The binder covers a patch made mostly of loops on a bacterial polymerase beta nucleotidyltransferase domain-containing protein. One target loop presents a proline and a glycine, another presents a proline, a tyrosine and a leucine, and residues near the N-terminus complete the surface.

Target sequence: MKYGLPINTLVKIQNVFAQHPEVEQVLLYGSRAKGNYKPGSDIDLTILGSDANEQLLSLLLTQLDDLNTPYLMDVSLYSQIDSVDLKKHIDNYGQVFYSRSLK

Starting minibinder, 69 residues: PSFEEIFEENVRIFEKYKDGMLPFGMTKAFLHIRRLISLYRRTGEEETLIVLRDMAYSGKDEVLRLLAQ

A model of the two together, with the target as the first chain:
Amino acid sequence: MKYGLPINTLVKIQNVFAQHPEVEQVLLYGSRAKGNYKPGSDIDLTILGSDANEQLLSLLLTQLDDLNTPYLMDVSLYSQIDSVDLKKHIDNYGQVFYSRSLK
Amino acid sequence: PSFEEIFEENVRIFEKYKDGMLPFGMTKAFLHIRRLISLYRRTGEEETLIVLRDMAYSGKDEVLRLLAQ
């Protein structure tokens, strides 16, 4: 278990991001990052990458939905977050969920 | 609660509102719980049941708490 998620579920999600070089990092935030989650808590993710755009995000959402996990997933582009309070939370509590492997 | 209890409560709520739309704000949670019921029936995965039970009892809103009855 990591972030209250079974390891195989976590790896499935990470493998979706690994298919897209535009995704440089993914940060986990919210209750699973703070450690005050419940089993049914959302998975809150935000994407870092200068080439990550809304077309990529739409594709990622479809691919993540196809995994058939039981979780509601909230996935965003960090560069498009307007809320100062949300950015502060991510900056203070965000955990590196995925980092691109450069070869 | 057992899966059967959650399923029966979900059906009861559906019948209560079948002639109209669900109360505002309930549609997302209700649809997600129905999706989880369907997913658990297809796969039997315990991860899905754990999430379903949590949503039914801990609930993000009143509908989810009613499903825990």

The binder meets this patch with its second and third helices. All structures and effects described here come from computer prediction, with nothing measured in a laboratory. Each step changes the best binder so far, called the parent sequence, and only improvements are carried forward.

## Step 1

Problem: Binder E47, on helix 3, rests against target P6, P70 and Y71 and hydrogen-bonds to T9 and Y71. What follows from E to R at position 47?

Solution: The change is predicted to destabilize the complex greatly, and no reliable pose emerges. Arginine is longer and positive, and probably cannot replace glutamate as a hydrogen-bond acceptor.

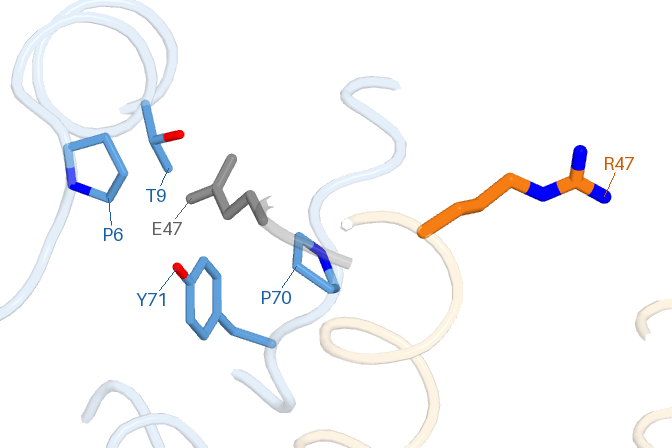
E to R at position 47, overlaid on the parent's pose, with the old side chain gray, the new one orange and target P6, T9, P70 and Y71 blue. Each close-up shows one of several predicted models, with close polar atoms joined by dashes; the text counts only contacts that most of the models share.

## Step 2

Problem: Binder K60, on helix 3, makes no lasting target contact. Does K to R at position 60 matter?

Solution: Predicted binding is about the same, so the parent sequence stays. Arginine keeps the charge and likewise stays off the target.

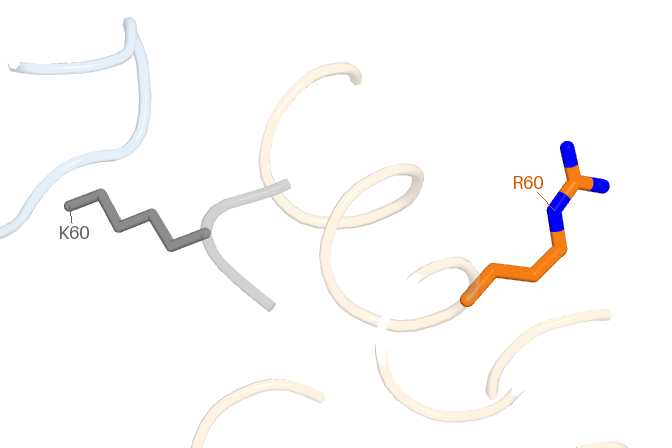
K to R at position 60, with the parent overlaid on the new pose and no target residue nearby.

## Step 3

Problem: Binder L36, on helix 2, touches target P70, as does the hydrogen-bonding E47. What about L to I at position 36 with E to D at position 47?

Solution: The pair brings a large predicted loss and an uncertain placement. Aspartate may fall short of its partners and isoleucine may fit the proline differently, but this step cannot separate the two.

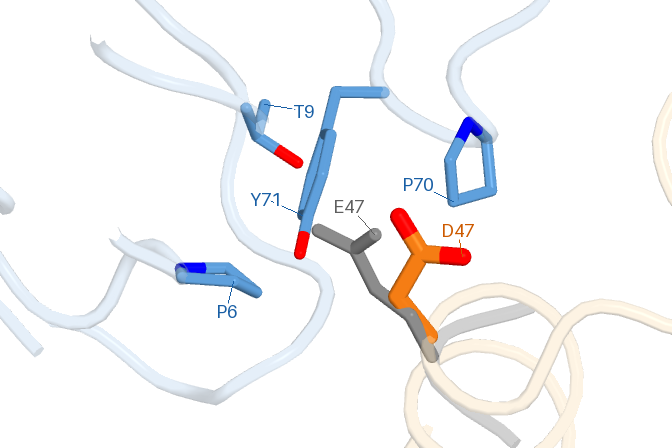
E to D at position 47, beside target P6, T9, P70 and Y71.

## Step 4

Problem: Binder D54, on helix 3, lies against target P39 and G40 and hydrogen-bonds to the G40 backbone. How does D to T at position 54 fare?

Solution: It is predicted to weaken binding, leaving the pose unsettled. Threonine, neutral and branched, probably cannot reproduce the carboxylate's hold on this loop.

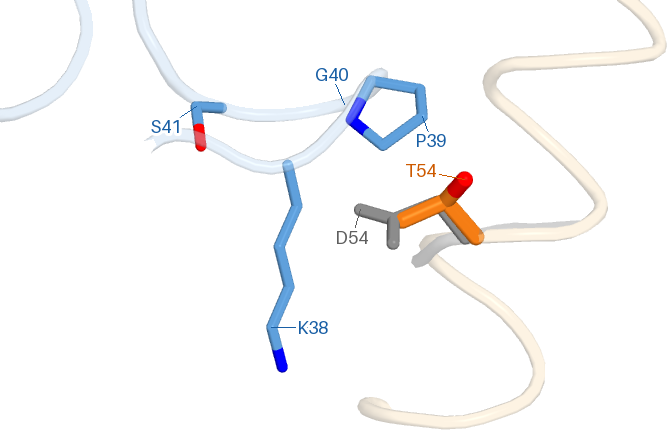
D to T at position 54, beside target K38, P39, G40 and S41.

## Step 5

Problem: Binder H32, on helix 2, hydrogen-bonds to the backbone of target P70 and leans on L72. What does H to D at position 32 do?

Solution: The variant underperforms in silico and cannot be placed reliably. Aspartate normally cannot donate a hydrogen bond to a backbone carbonyl and has no ring to cover leucine, which may explain the loss.

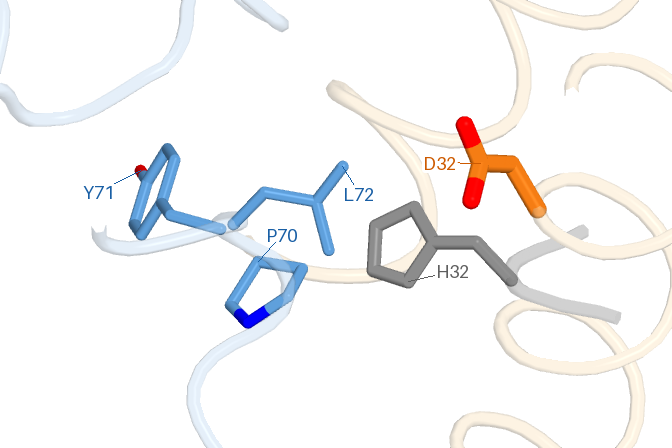
H to D at position 32, beside target P70, Y71 and L72.

## Step 6

Problem: Binder L36 and E47 both meet target P70, and E47 bonds to T9 and Y71. What if L to E at position 36 accompanies E to M at position 47?

Solution: This is expected to be a much weaker binder, with no dependable pose. Either a charge beside the nonpolar proline or the missing hydrogen bonds could contribute.

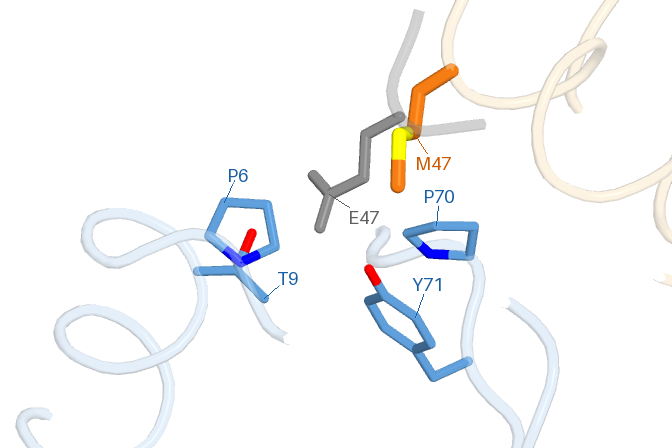
E to M at position 47, overlaid on the parent's pose, with target P6, T9, P70 and Y71.

## Step 7

Problem: Binder G59 sits in helix 3 without a consistent target contact. What comes of G to A at position 59?

Solution: There is a predicted gain, and A59 enters the parent sequence. Alanine makes no steady contact either, so contacts do not explain it. It favors helices more than glycine does and may steady helix 3.

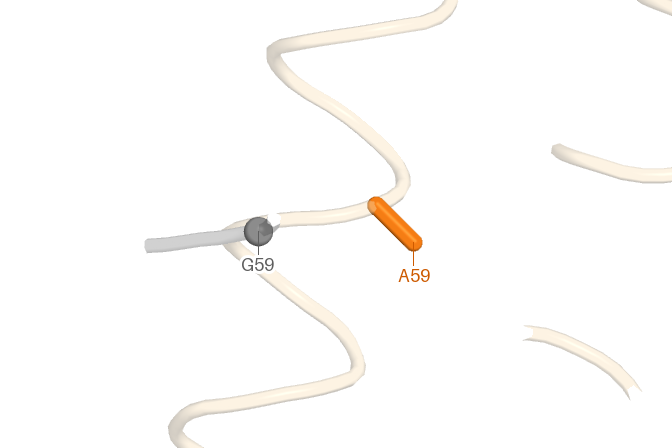
G to A at position 59, with no target residue close enough to draw.

## Step 8

Problem: Binder E47 reaches target P6, T9, P70 and Y71. What is the effect of E to D at position 47 alone?

Solution: The change is predicted to weaken binding. D47 only grazes P6 and P70, and both hydrogen bonds disappear. Since the charge is unchanged, reach appears to matter.

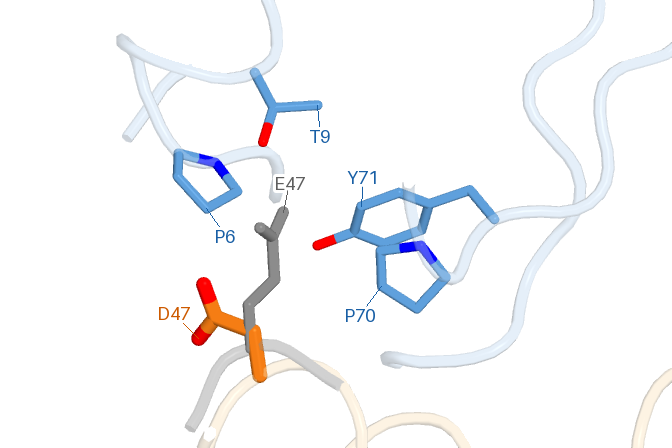
E to D at position 47, with target P6, T9, P70 and Y71.

## Step 9

Problem: Binder I50, on helix 3, rests on target P39. How does I to Q at position 50 compare?

Solution: It performs about equally in silico and is not kept. Q50 leaves P39 and binder D54 loses its contacts with target G40. Meanwhile, binder K28 gains a salt bridge to target D42, and binder H32 and M55 meet target G40 and P39 respectively. These shifts may cancel out.

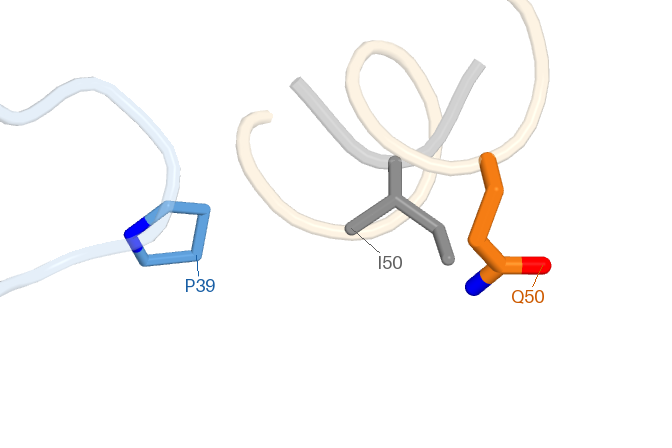
I to Q at position 50, beside target P39.

## Step 10

Problem: Binder R42, on helix 2, just brushes target N68. What happens with R to K at position 42?

Solution: The prediction hardly moves, and the parent sequence stands. Lysine has no lasting target contact, suggesting that the brush with N68 contributes little.

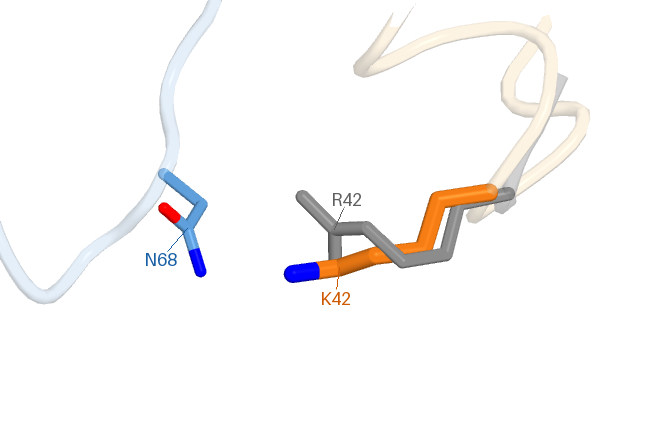
R to K at position 42, near target N68.

## Step 11

Problem: Binder E47 combines packing with hydrogen bonds to target T9 and Y71. What does E to M at position 47 do by itself?

Solution: It is predicted to destabilize the complex. Methionine retains only the contact with target P6, so length without the carboxylate seems insufficient.

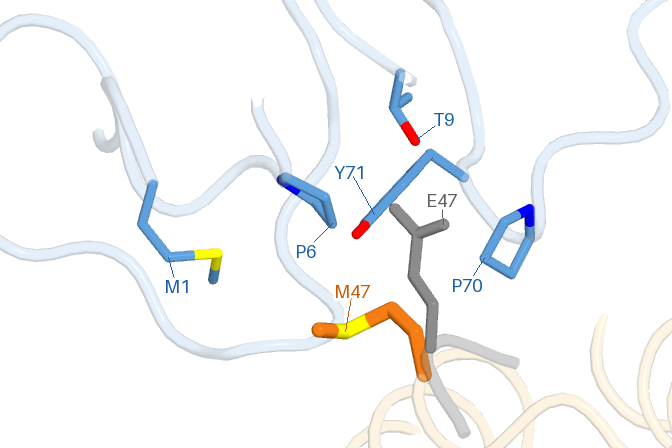
E to M at position 47, among target M1, P6, T9, P70 and Y71.

## Step 12

Problem: Binder M55, on helix 3, only skims target G40 and L72. What results from M to V at position 55?

Solution: The change is predicted to strengthen binding and joins the parent sequence. V55 settles against G40, and binder R35 gains a hydrogen bond to the backbone of target Y71. A compact side chain may let the helices seat more closely.

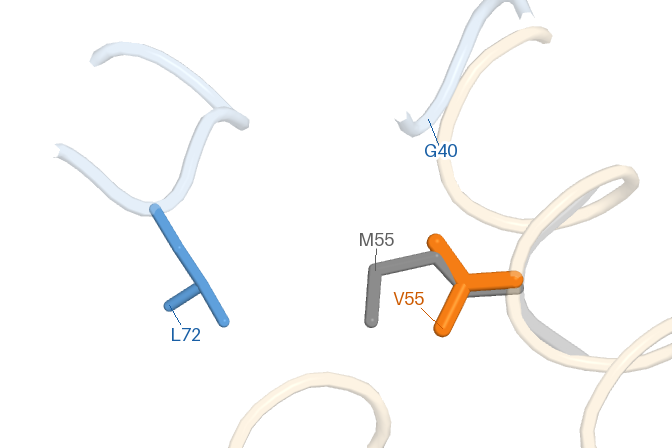
M to V at position 55, beside target G40 and L72.

## Step 13

Problem: On helix 3, binder T48 touches target P70, while D54 holds target P39 and G40. What about T to W at position 48 with D to W at position 54?

Solution: The variant underperforms heavily in silico and has no trustworthy pose. Two bulky rings may crowd the loops, and the aspartate that bonds to G40 is gone. Neither change is tested alone.

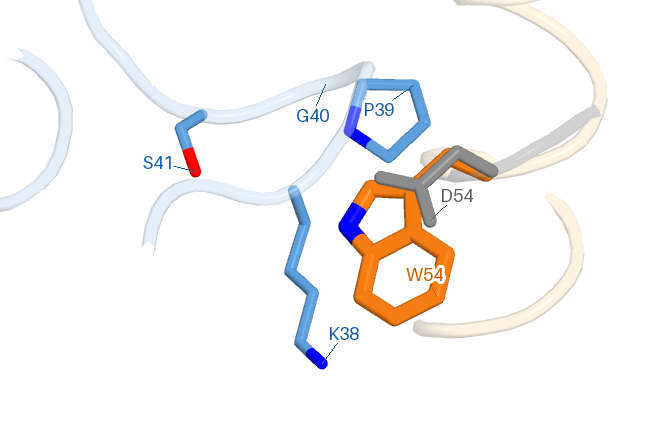
D to W at position 54, beside target K38, P39, G40 and S41.

## Step 14

Problem: Binder E47 still bonds to target T9 and Y71. With A59 and V55 in the binder, how does E to R at position 47 fare?

Solution: Again the predicted loss is large and the placement unclear. The improvements elsewhere apparently cannot make up for arginine at this site.

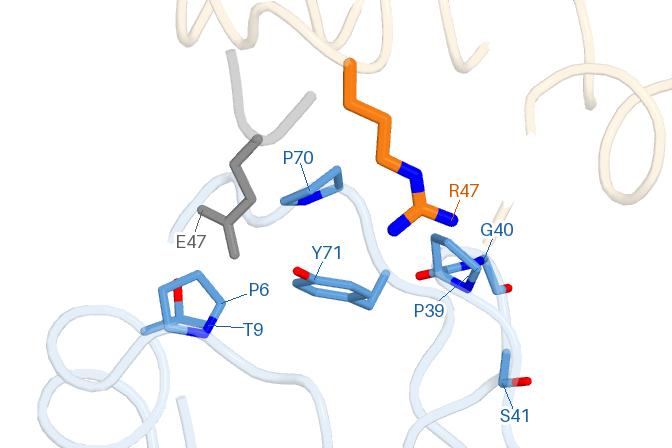
E to R at position 47, overlaid on the parent's pose, with target residues including P6, T9, P70 and Y71.

## Step 15

Problem: On helix 2, binder K28 now forms a salt bridge with target D42 and touches L72, while binder L36 meets target P70. What follows from K to P at position 28 with L to F at position 36?

Solution: Together they are predicted to weaken binding sharply, and no convincing pose remains. Proline removes the charge and may distort the helix, while phenylalanine may be too large. Their shares are unknown.

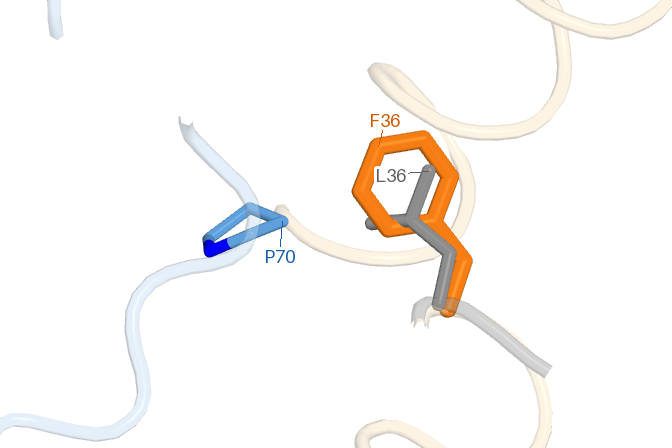
L to F at position 36, beside target P70.

## Step 16

Problem: On helix 2, binder R34 has no steady target contact, and R35 hydrogen-bonds to the backbone of target T69 and Y71. What do R to A at position 34 and R to Y at position 35 do?

Solution: They are predicted to stabilize the complex greatly, and both enter the parent sequence. A34 stays off the target and Y35 keeps only the T69 bond, so the contacts do not account for the gain. Alanine may support the helix, and tyrosine has less flexibility to lose on binding, but neither can be credited alone.

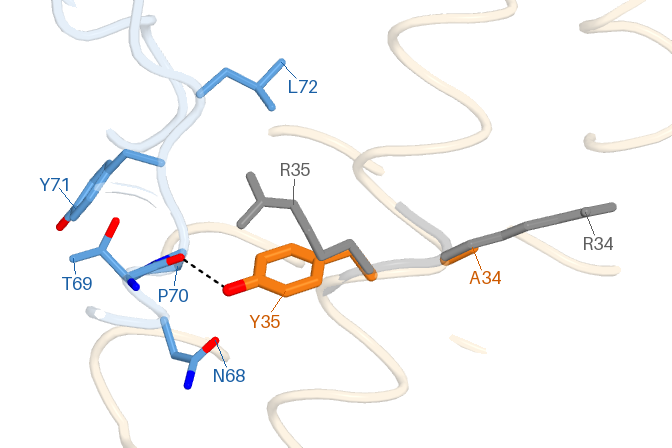
R to A at position 34 and R to Y at position 35, with target N68 through L72.

## Step 17

Problem: Binder K28 pairs with target D42 and touches L72, while F30, also on helix 2, has no lasting target contact. What about K to R at position 28 with F to H at position 30?

Solution: A far weaker binder is expected. R28 keeps the salt bridge but loses L72. That could matter, as could a more polar residue at position 30 disturbing the binder's own packing.

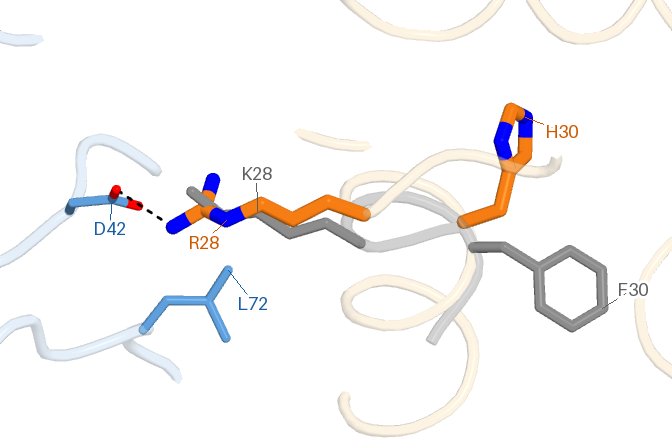
K to R at position 28 and F to H at position 30, with target D42 and L72.

## Step 18

Problem: Binder T27, on helix 2, makes no consistent target contact. How does T to E at position 27 turn out?

Solution: It brings a large predicted loss. E27 also stays off the target, so contacts offer no explanation. The new charge might disturb the local fold or compete for neighboring binder K28.

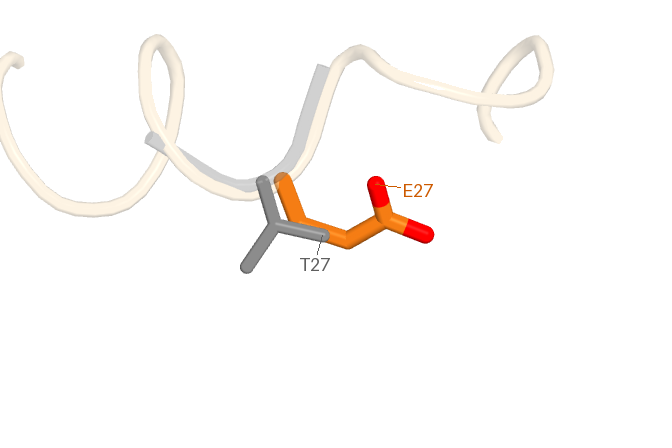
T to E at position 27, with no target residue close enough to draw.

## Step 19

Problem: Binder K16, on helix 1, has no steady target contact, whereas K28 meets target D42 and L72. What comes of K to R at position 16 with K to R at position 28?

Solution: The pair is predicted to destabilize the complex severely. R28 keeps both contacts and binder Y35 gains one with target P70, leaving the loss unexplained. Arginine at position 28 is common to this step and step 17, which makes it a suspect, though it is never tested alone.

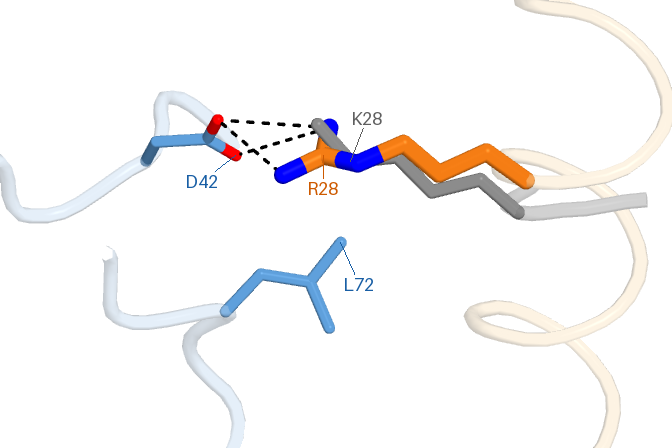
K to R at position 28, beside target D42 and L72.

## What the target wants

The best design is the parent sequence from step 16, expected to be a much stronger binder than the start. It carries R to A at position 34, R to Y at position 35, M to V at position 55 and G to A at position 59.

Final sequence: PSFEEIFEENVRIFEKYKDGMLPFGMTKAFLHIAYLISLYRRTGEEETLIVLRDVAYSAKDEVLRLLAQ

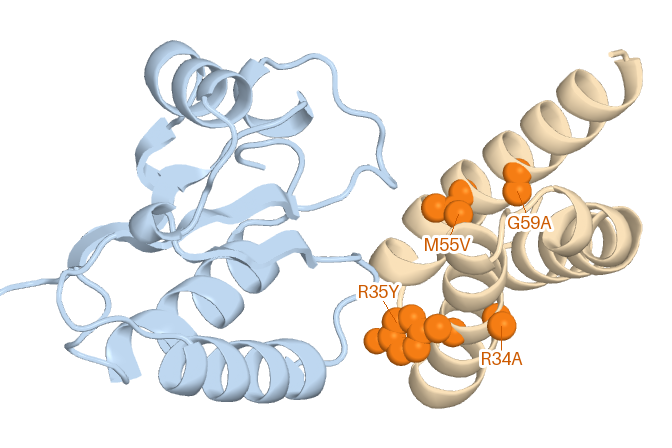
The final complex, with the target pale blue, the binder pale orange and side chains that differ from the start as orange spheres.

On helix 3, the predictions favor glutamate at position 47, with the reach and chemistry to hydrogen-bond to target T9 and Y71, over aspartate, methionine or arginine. They also favor aspartate at 54, which bonds to the backbone of target G40 and, in the final model, joins binder S58 in engaging target K38. Compact valine suits 55, and alanine is preferred to glycine at 59.

On helix 2, they favor histidine at 32 and, together with alanine at 34, tyrosine at 35; these two rings bond to the target backbone at P70 and T69. Lysine at 28 pairs with target D42. Across both helices, binder L36, L39, T48 and V51 surround target P70 with modest, mostly nonpolar side chains.

The changes tried at 42, 50 and 60 are predicted to be neutral. The predictions argue against aspartate at 32, threonine at 54, paired tryptophans at 48 and 54, and every tested combination that replaces K28 or L36. They also disfavor glutamate at 27, a reminder that a position can matter without touching the target.